User: What surface of the target does this binder cover?

Expert: The target is TsaE, a tRNA threonylcarbamoyladenosine biosynthesis protein from Tissierellia. The helical, 93-residue minibinder covers the exposed edge of a sheet and the loops and short helical stretches nearby. All structures and binding outcomes here are computational estimates, and none has been measured.

User: These are the starting sequences.

Target: MLEIILNSLDECNNFSKRFSKTLKNGDVISLVGDLGAGKTTFTKFLGKNLGIGEDITSPTFNLVNLYSGKFEFNHMDLYRIDSPEELYQIDYENYFYPDGITVIEWAENADYLLPKNLIELEILKISENSRKIVIKGNNKRELEIIEELQ

Binder: DLDEEHADYTEADYEAEVEHQGKQFRLAVEQAFKRFFRRLRELGGGDGDALRLLIIDLIRKLILYFIQYVLHLIRVYIAYRRARARRRRRGEQ

A model of the two together, with the target as the first chain:
């Protein structure tokens, strides 16, 4: 298990930079946290540290936004779906098994469709200016990332 | 609910979203072709059934992406028209 306290946006960006260096083609990151925990903010930092030159925003009319940088970068936000079967309307396998990196907000709404080696990164709001990052190490990919961050 | 998320949707917001949707479609098509040519190179030659399946898969993805693109544009337009109608009822522009 890895737990890190981030006490500023600068620290969040610095962690995001370290985290980005552990990522490999094919990685799927699930951002876990309550509304307002900073999932989209973390996604923006991560994308920037992966060389995406444009602002990353939450998808509004579509379930996924695509970007290009060091990797093909897929940002999914599943907040609005009511069942996993809604993902059949899009090419979800392309994003759950990407030729790049996929970041998913509200991934629990995809339920049984999620890939096995999903990297779960939990963001807990401690205070207005402070967040706790947790990676539990529940699979091989998470354990590799934890080792590289230590 | 799109109506709640776009209650104040302006013409500038609409135009920006149309541009965004176009960019998303182009990136999806680019990604599909990159994946197709990578798989084609990995296949090599001499397997006509595998080649046929790759081509069918590419065509299916392109059709899906185009349908989604059109549906998103329709949703964006409807959201804009509803927001404009609400502003006119309130006496706003």
């Amino acid at each position: 298990m890895l737990e890190i306290i981030l006490n500023s946006l600068d620290e969040c960006n610095n962690f995001s930079k370290r985290f980005s260096k552990t990522l490999k083609n094919g990685d799927v990151i699930s951002l876990v946290g309550d509304l307002g925990a900073g999932k989209t903010t973390f996604t923006k930092f991560l994308g920037k540290n992966l060389g995406i030159g444009e602002d990353i925003t939450s998808p509004t009319f579509n379930l996924v936004n695509l970007y290009s940088g060091k990797f093909e970068f897929n940002h999914m936000d599943l907040y609005r779906i009511d069942s996993p079967e809604e993902l059949y309307q899009i090419d979800y396998e392309n994003y759950f098994y990407p030729d790049g990196i996929t970041v998913i907000e509200w991934a629990e709404n995809a339920d049984y469709l999620l890939p096995k080696n999903l990297i779960e990164l939990e963001i807990l709001k401690i205070s207005e200016n402070s967040r706790k990052i947790v990676i539990k190490g529940n699979n091989k990919r998470e354990l590799e990332i934890i080792e590289e961050l230590q | 609910d799109l109506d709640e998320e776009h209650a104040d949707y302006t013409e500038a917001d609409y135009e920006a979203e149309v541009e965004h949707q176009g960019k998303q479609f182009r990136l999806a098509v680019e990604q599909a072709f990159k994946r197709f040519f990578r798989r084609l190179r990995e296949l090599g030659g001499g397997d006509g059934d595998a080649l046929r399946l790759l081509i069918i898969d590419l065509i299916r993805k392109l059709i899906l992406y185009f349908i989604q693109y059109v549906l998103h544009l329709i949703r964006v337009y409807i959201a804009y028209r509803r927001a404009r109608a609400r502003r006119r009822r309130r006496g706003e522009q």

What does the binder mutation L27W do?

Expert: It is predicted to destabilize the complex severely. Leu27, in the binder's second helix, rests against the target's Leu66 on a strand. With tryptophan there, no reliable binding arrangement emerges, perhaps because the large indole ring cannot fit. The starting design remains the running best.

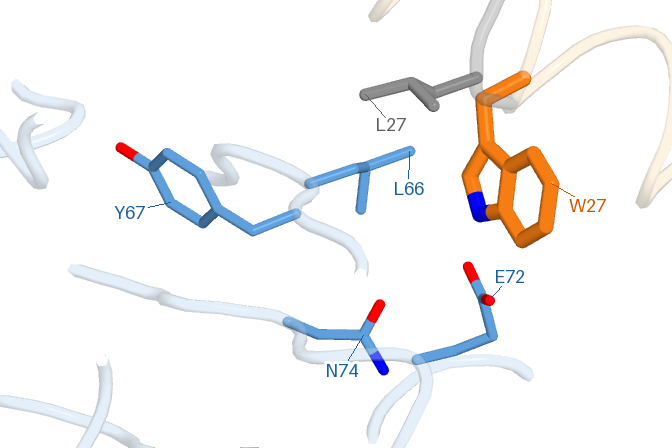
L27W near the target's Leu66, Tyr67, Glu72 and Asn74, with the old side chain gray, the new one orange and target residues blue. Each close-up shows one of several predicted models, with close polar atoms joined by dashes; some don't hold up in repeat predictions, and the text doesn't count them.

User: What about Q21L together with R75D?

Expert: The pair is expected to hurt and is not kept. In the binder's second helix, position 21 trades a hydrogen bond to the target's Asn62 for simple packing. In its third, Asp75 lies against the target's Phe61, as arginine does. Elsewhere, binder Gln68 gains packing on target Gln89, while binder Arg35 loses its salt bridge to target Asp99. This mutant alone cannot apportion the blame.

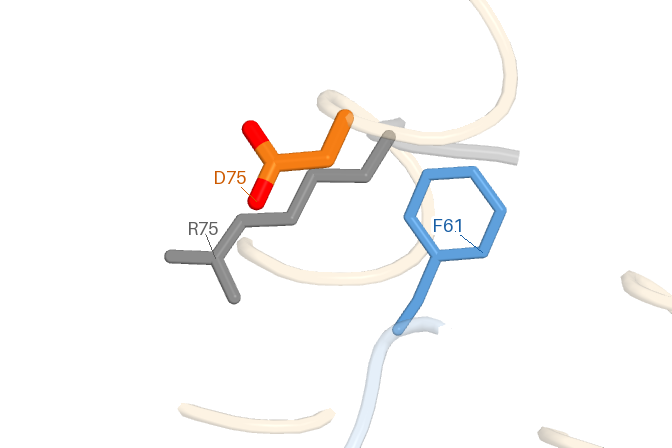
R75D beside the target's Phe61.

User: And Q21L by itself?

Expert: That is also expected to hurt, so the binder keeps Gln21. Leucine still touches the target's Asn62, but it has no amide to make a hydrogen bond, which probably explains the loss. This mutation could account for the previous result, leaving the effect of R75D unknown.

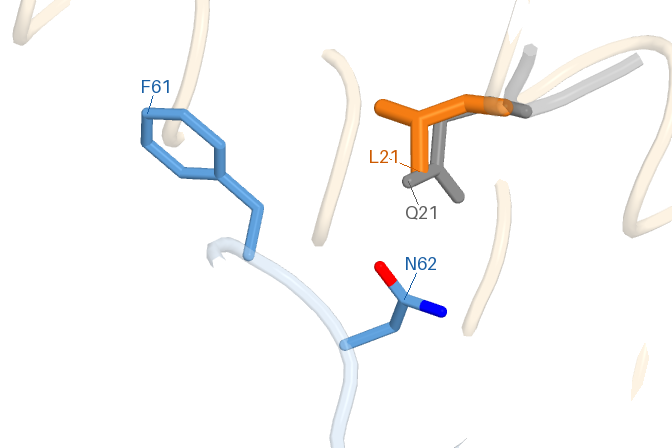
Q21L with the target's Phe61 and Asn62.

User: How does the mutant with R35Q and L64H fare?

Expert: Strong destabilization is predicted, and both are discarded. Binder Arg35, in the second helix, hydrogen-bonds to target Asn94 and pairs with Asp99. Binder Leu64, in the third, packs against target Ile90 and Asp91. The mutant has no dependable placement on the target. Either removing the charge or putting a polar ring against isoleucine could be responsible.

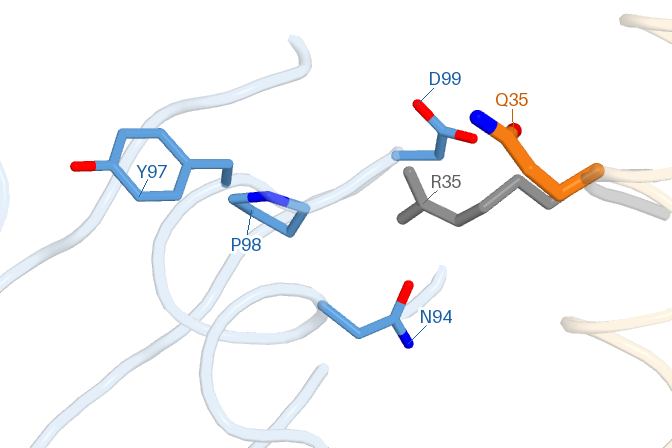
R35Q, with the mutant laid onto the earlier design's pose, near the target's Asn94, Tyr97, Pro98 and Asp99.

User: What happens with Q31R?

Expert: This mutation is predicted to stabilize the complex, and the mutant becomes the running best. Gln31, in the binder's second helix, hydrogen-bonds to the target's Glu72, Asn74 and Asn94. Arginine gives up Asn94 but keeps Asn74, forms a salt bridge with Glu72, packs against Leu66 and hydrogen-bonds to the backbone of Tyr67 and Phe73. The binder's Lys34 and Arg35 also gain salt bridges to Glu72. A long, positive side chain seems well suited to this acidic spot and its available backbone oxygens.

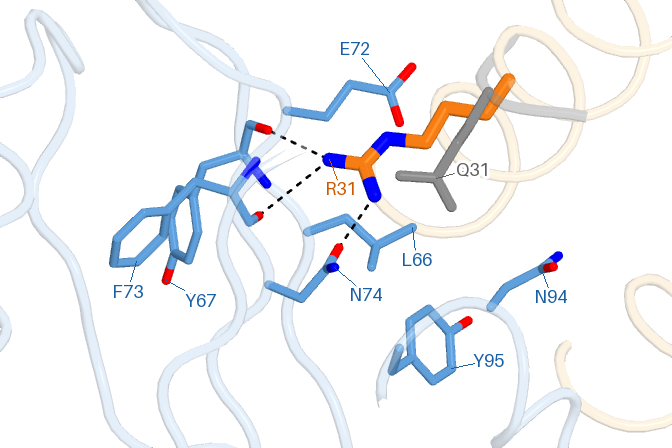
Q31R among the target's Leu66, Tyr67, Glu72, Phe73, Asn74, Asn94 and Tyr95.

User: From there, what do R31H and A79W do?

Expert: Together they are expected to hurt, so Arg31 and Ala79 stay. Binder His31 touches target Glu72 and hydrogen-bonds to Ser68, but lacks arginine's salt bridge and backbone bonds. Trp79, in the binder's third helix, meets target Phe61 as alanine does. Among other shifts, binder His6 and His72 stop packing on Phe61, and binder Lys34 loses its pairing with Glu72. Both a weaker polar network and crowding around Phe61 are plausible causes.

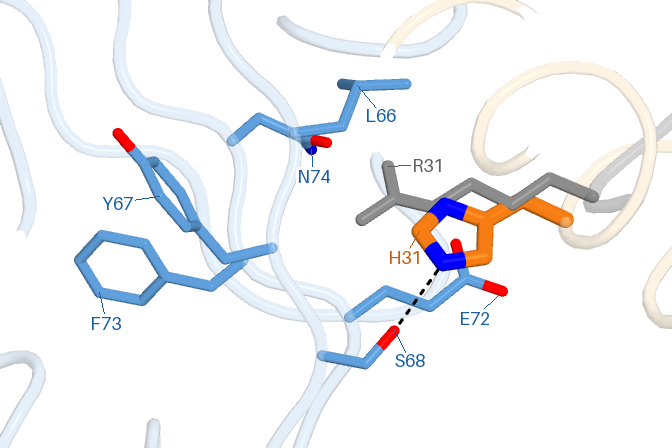
R31H with the target's Leu66, Tyr67, Ser68, Glu72, Phe73 and Asn74.

User: What is the prediction for Q24R?

Expert: It is expected to hurt badly and is not carried forward. Gln24, in the binder's second helix, lies against the target's Asn65 and Leu66 and hydrogen-bonds to the Leu66 backbone. Arginine bonds to the backbone of target Val64 instead, and packs against Asn62 and Leu66. The strand apparently needs the particular bond that glutamine makes.

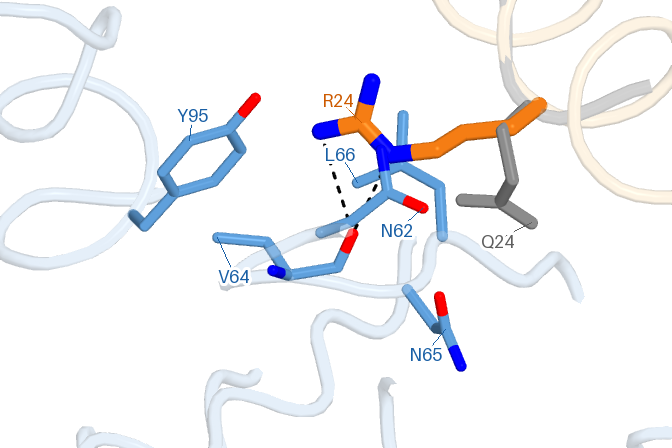
Q24R near the target's Asn62, Val64, Asn65, Leu66 and Tyr95.

User: How about L2M with E5Y?

Expert: The predicted stability is essentially unchanged, so the running best stands. Both positions are in the binder's first helix. Methionine takes over leucine's hydrophobic contact with target Phe61, and tyrosine leans on target Arg80 in place of glutamate's salt bridge. That bridge may add little, or the new packing may compensate.

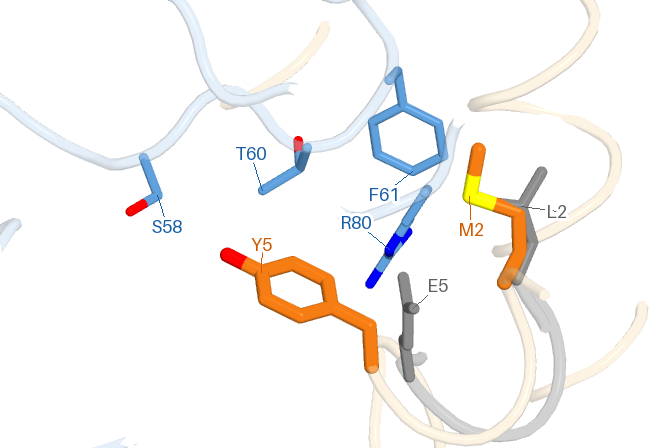
L2M and E5Y near the target's Ser58, Thr60, Phe61 and Arg80.

User: What comes of combining H20F and H72N?

Expert: This pair is expected to help, and joins Q31R in the running best. In the binder's second helix, His20 hydrogen-bonds to target Asn65, whereas phenylalanine packs against it. In the third, His72 touches target Phe61 and Asn62 and bonds to the Phe61 backbone, whereas the smaller asparagine only packs on Phe61. Since hydrogen bonds are lost, the contacts do not readily explain the gain. A better steric fit is possible, but neither mutation can be credited alone.

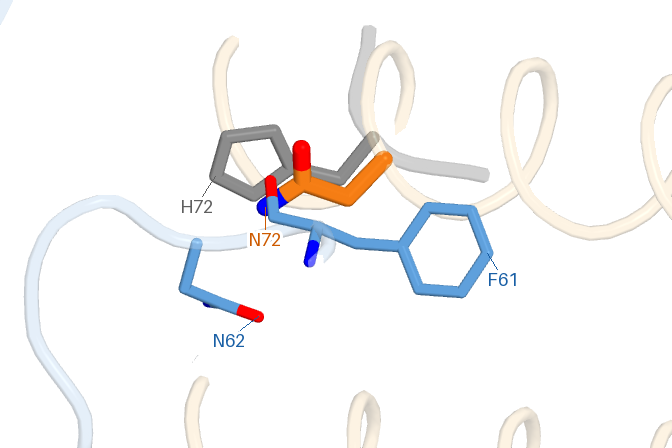
H72N beside the target's Phe61 and Asn62.

User: Does R38Y make a difference?

Expert: It is expected neither to help nor to hurt, and is not adopted. In the running best, Arg38 of the binder's second helix forms a salt bridge with target Asp99. Tyrosine makes no lasting contact with the target, which suggests that this charge pair contributes little.

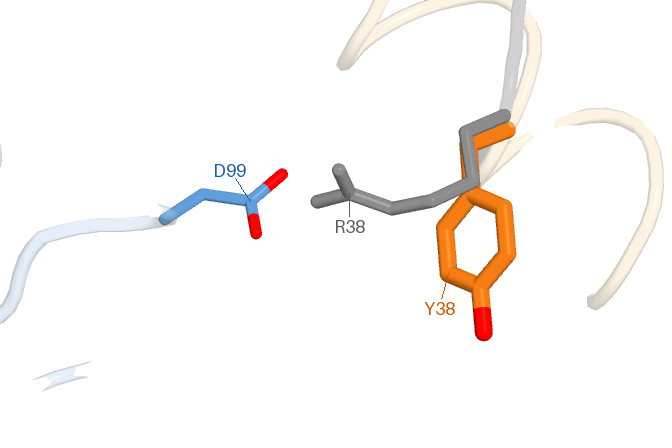
R38Y near the target's Asp99.

User: And E5S with K61Y?

Expert: Little change in stability is predicted, and neither is kept. Binder Ser5 is too short to replace glutamate's link to target Arg80. At position 61 in the binder's third helix, tyrosine packs against target Asp91 where lysine makes a salt bridge. The contacts from binder Leu2 to target Phe61 and from binder Arg35 to target Glu72 also disappear. The interface seems to tolerate losing these charge pairs.

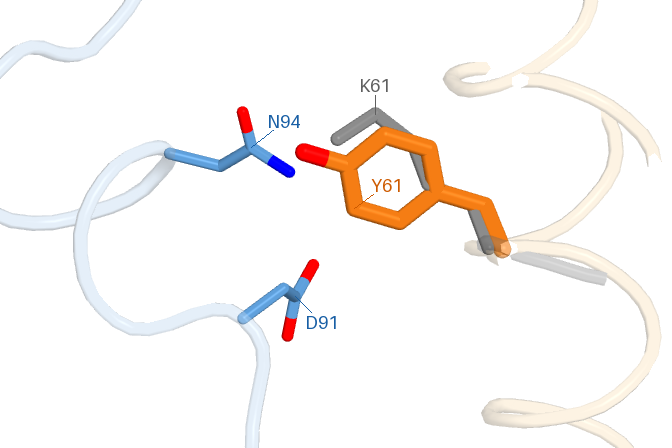
K61Y with the target's Asp91 and Asn94.

User: What does K23Y do?

Expert: Its predicted effect is about neutral, so the binder keeps Lys23. This second-helix lysine pairs with target Glu54 in the starting design but has no persistent contact in the running best. Tyrosine packs against Glu54 and hydrogen-bonds to it, while binder Leu2 slips off target Phe61. An added contact need not bring a net gain.

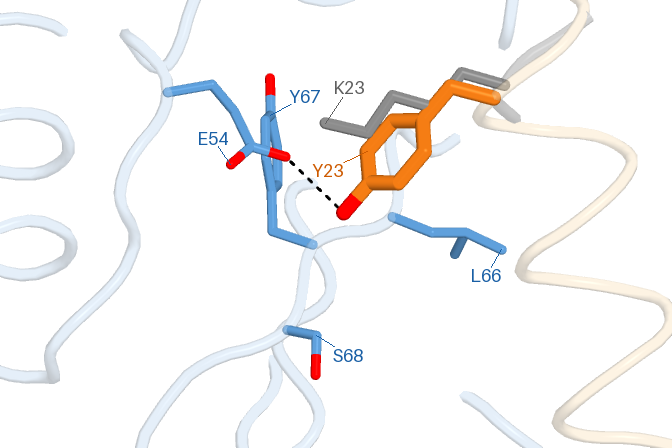
K23Y near the target's Glu54, Leu66, Tyr67 and Ser68.

User: What if Q21F and R31F are made together?

Expert: They are predicted to destabilize the complex and are set aside. Binder Phe21 only grazes target Asn62, without glutamine's hydrogen bond. Binder Phe31 still packs against target Leu66 and Glu72 but cannot make arginine's salt bridge or hydrogen bonds. The binder's first helix also loses contacts with target Phe61 and Arg80. The result fits a preference for polar groups at both positions, though their shares cannot be separated.

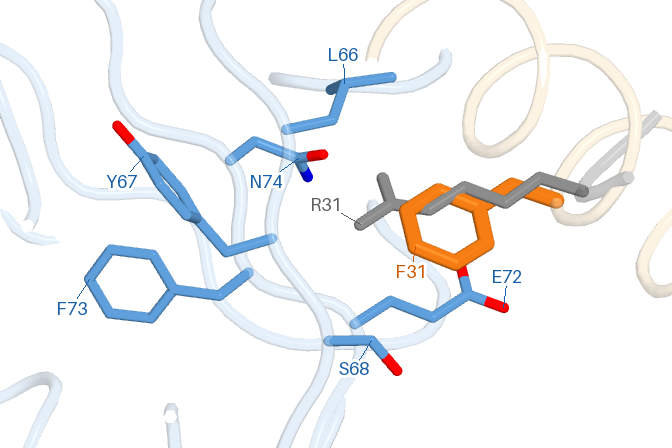
R31F with the target's Leu66, Tyr67, Ser68, Glu72, Phe73 and Asn74.

User: How does Q24E fare?

Expert: A large destabilization is predicted, so the binder retains Gln24. Its amide bonds to the backbone of target Leu66, whereas the glutamate mutant settles into no trustworthy pose. Glutamate has nearly the same shape, but it is charged and cannot donate a hydrogen bond. With arginine also faring poorly, this site appears to need a neutral amide of the right length.

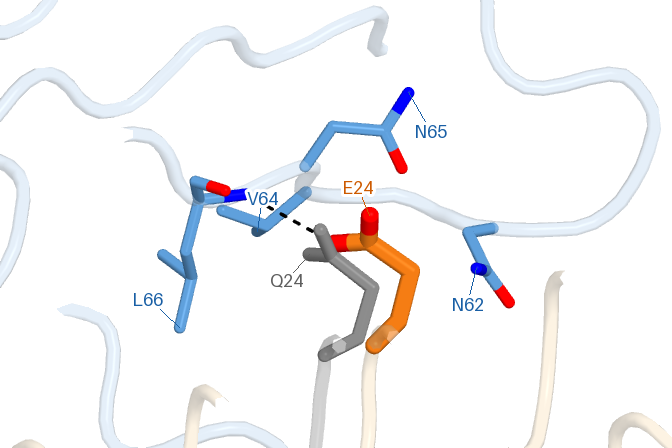
Q24E near the target's Asn62, Val64, Asn65 and Leu66.

User: What about E5K?

Expert: It is expected to make little difference, and the running best is unchanged. The binder's salt bridge to target Arg80 gives way to two positive charges close together. That even this is tolerated suggests that position 5 matters little, perhaps because water screens the charges.

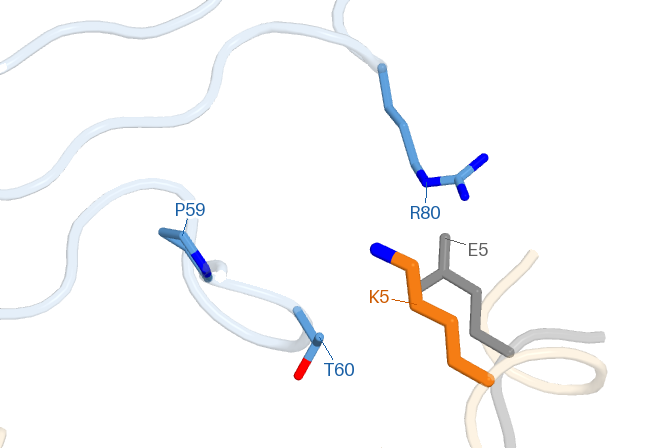
E5K near the target's Pro59, Thr60 and Arg80.

User: And K61I?

Expert: The complex is predicted to be about as stable as before, so the binder keeps Lys61. Isoleucine packs against target Asp91 with no salt bridge. Binder Leu64 loses its touch on Asp91, and binder Arg35 its pairing with target Glu72. As with tyrosine, this position does not seem to need a charge.

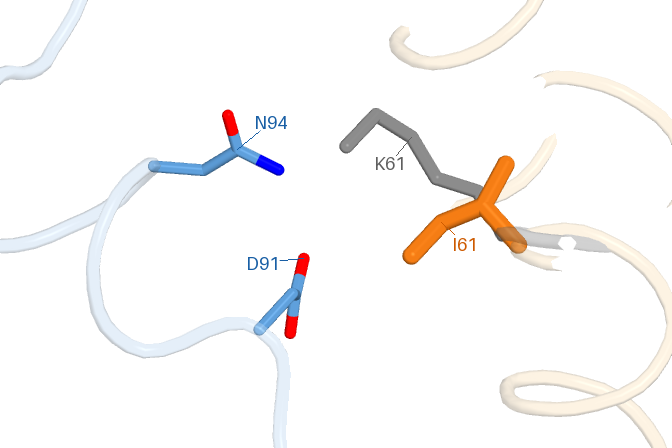
K61I with the target's Asp91 and Asn94.

User: Which design is best overall?

Expert: The one carrying H20F, Q31R and H72N. Its predicted binding is far better than the starting design's, and its interface is modelled with confidence.

Final binder: DLDEEHADYTEADYEAEVEFQGKQFRLAVERAFKRFFRRLRELGGGDGDALRLLIIDLIRKLILYFIQYVLNLIRVYIAYRRARARRRRRGEQ

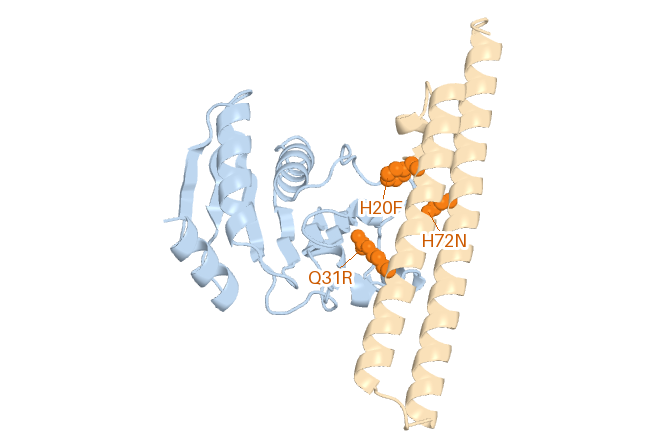
The whole final complex, with the target pale blue, the binder pale orange and the side chains that differ from the start as orange spheres.

User: So what does this target want from a binder?

Expert: The predictions favor a helix fitted closely to the target's strand around Leu66. On that binder helix, they favor glutamine at 24 for the backbone bond, leucine at 27 for compact packing, and arginine at 31 to engage target Glu72, Asn74 and the nearby backbone. Binder Gln21 supplies a hydrogen bond to target Asn62, and binder Phe20 and Asn72 are favored as a pair.

The binder's first and third helices surround target Phe61, while binder Leu64 covers target Ile90. Leu64 and the binder's Arg35 are worth keeping, since changing them together is predicted to be very costly. Binder positions 5, 23, 38 and 61 look permissive, with little to gain from their salt bridges.

The predictions argue against a bulky ring at binder position 27, either charge at 24 and a hydrophobic residue at 21. They also disfavor histidine or phenylalanine at 31, though each appears only alongside another mutation.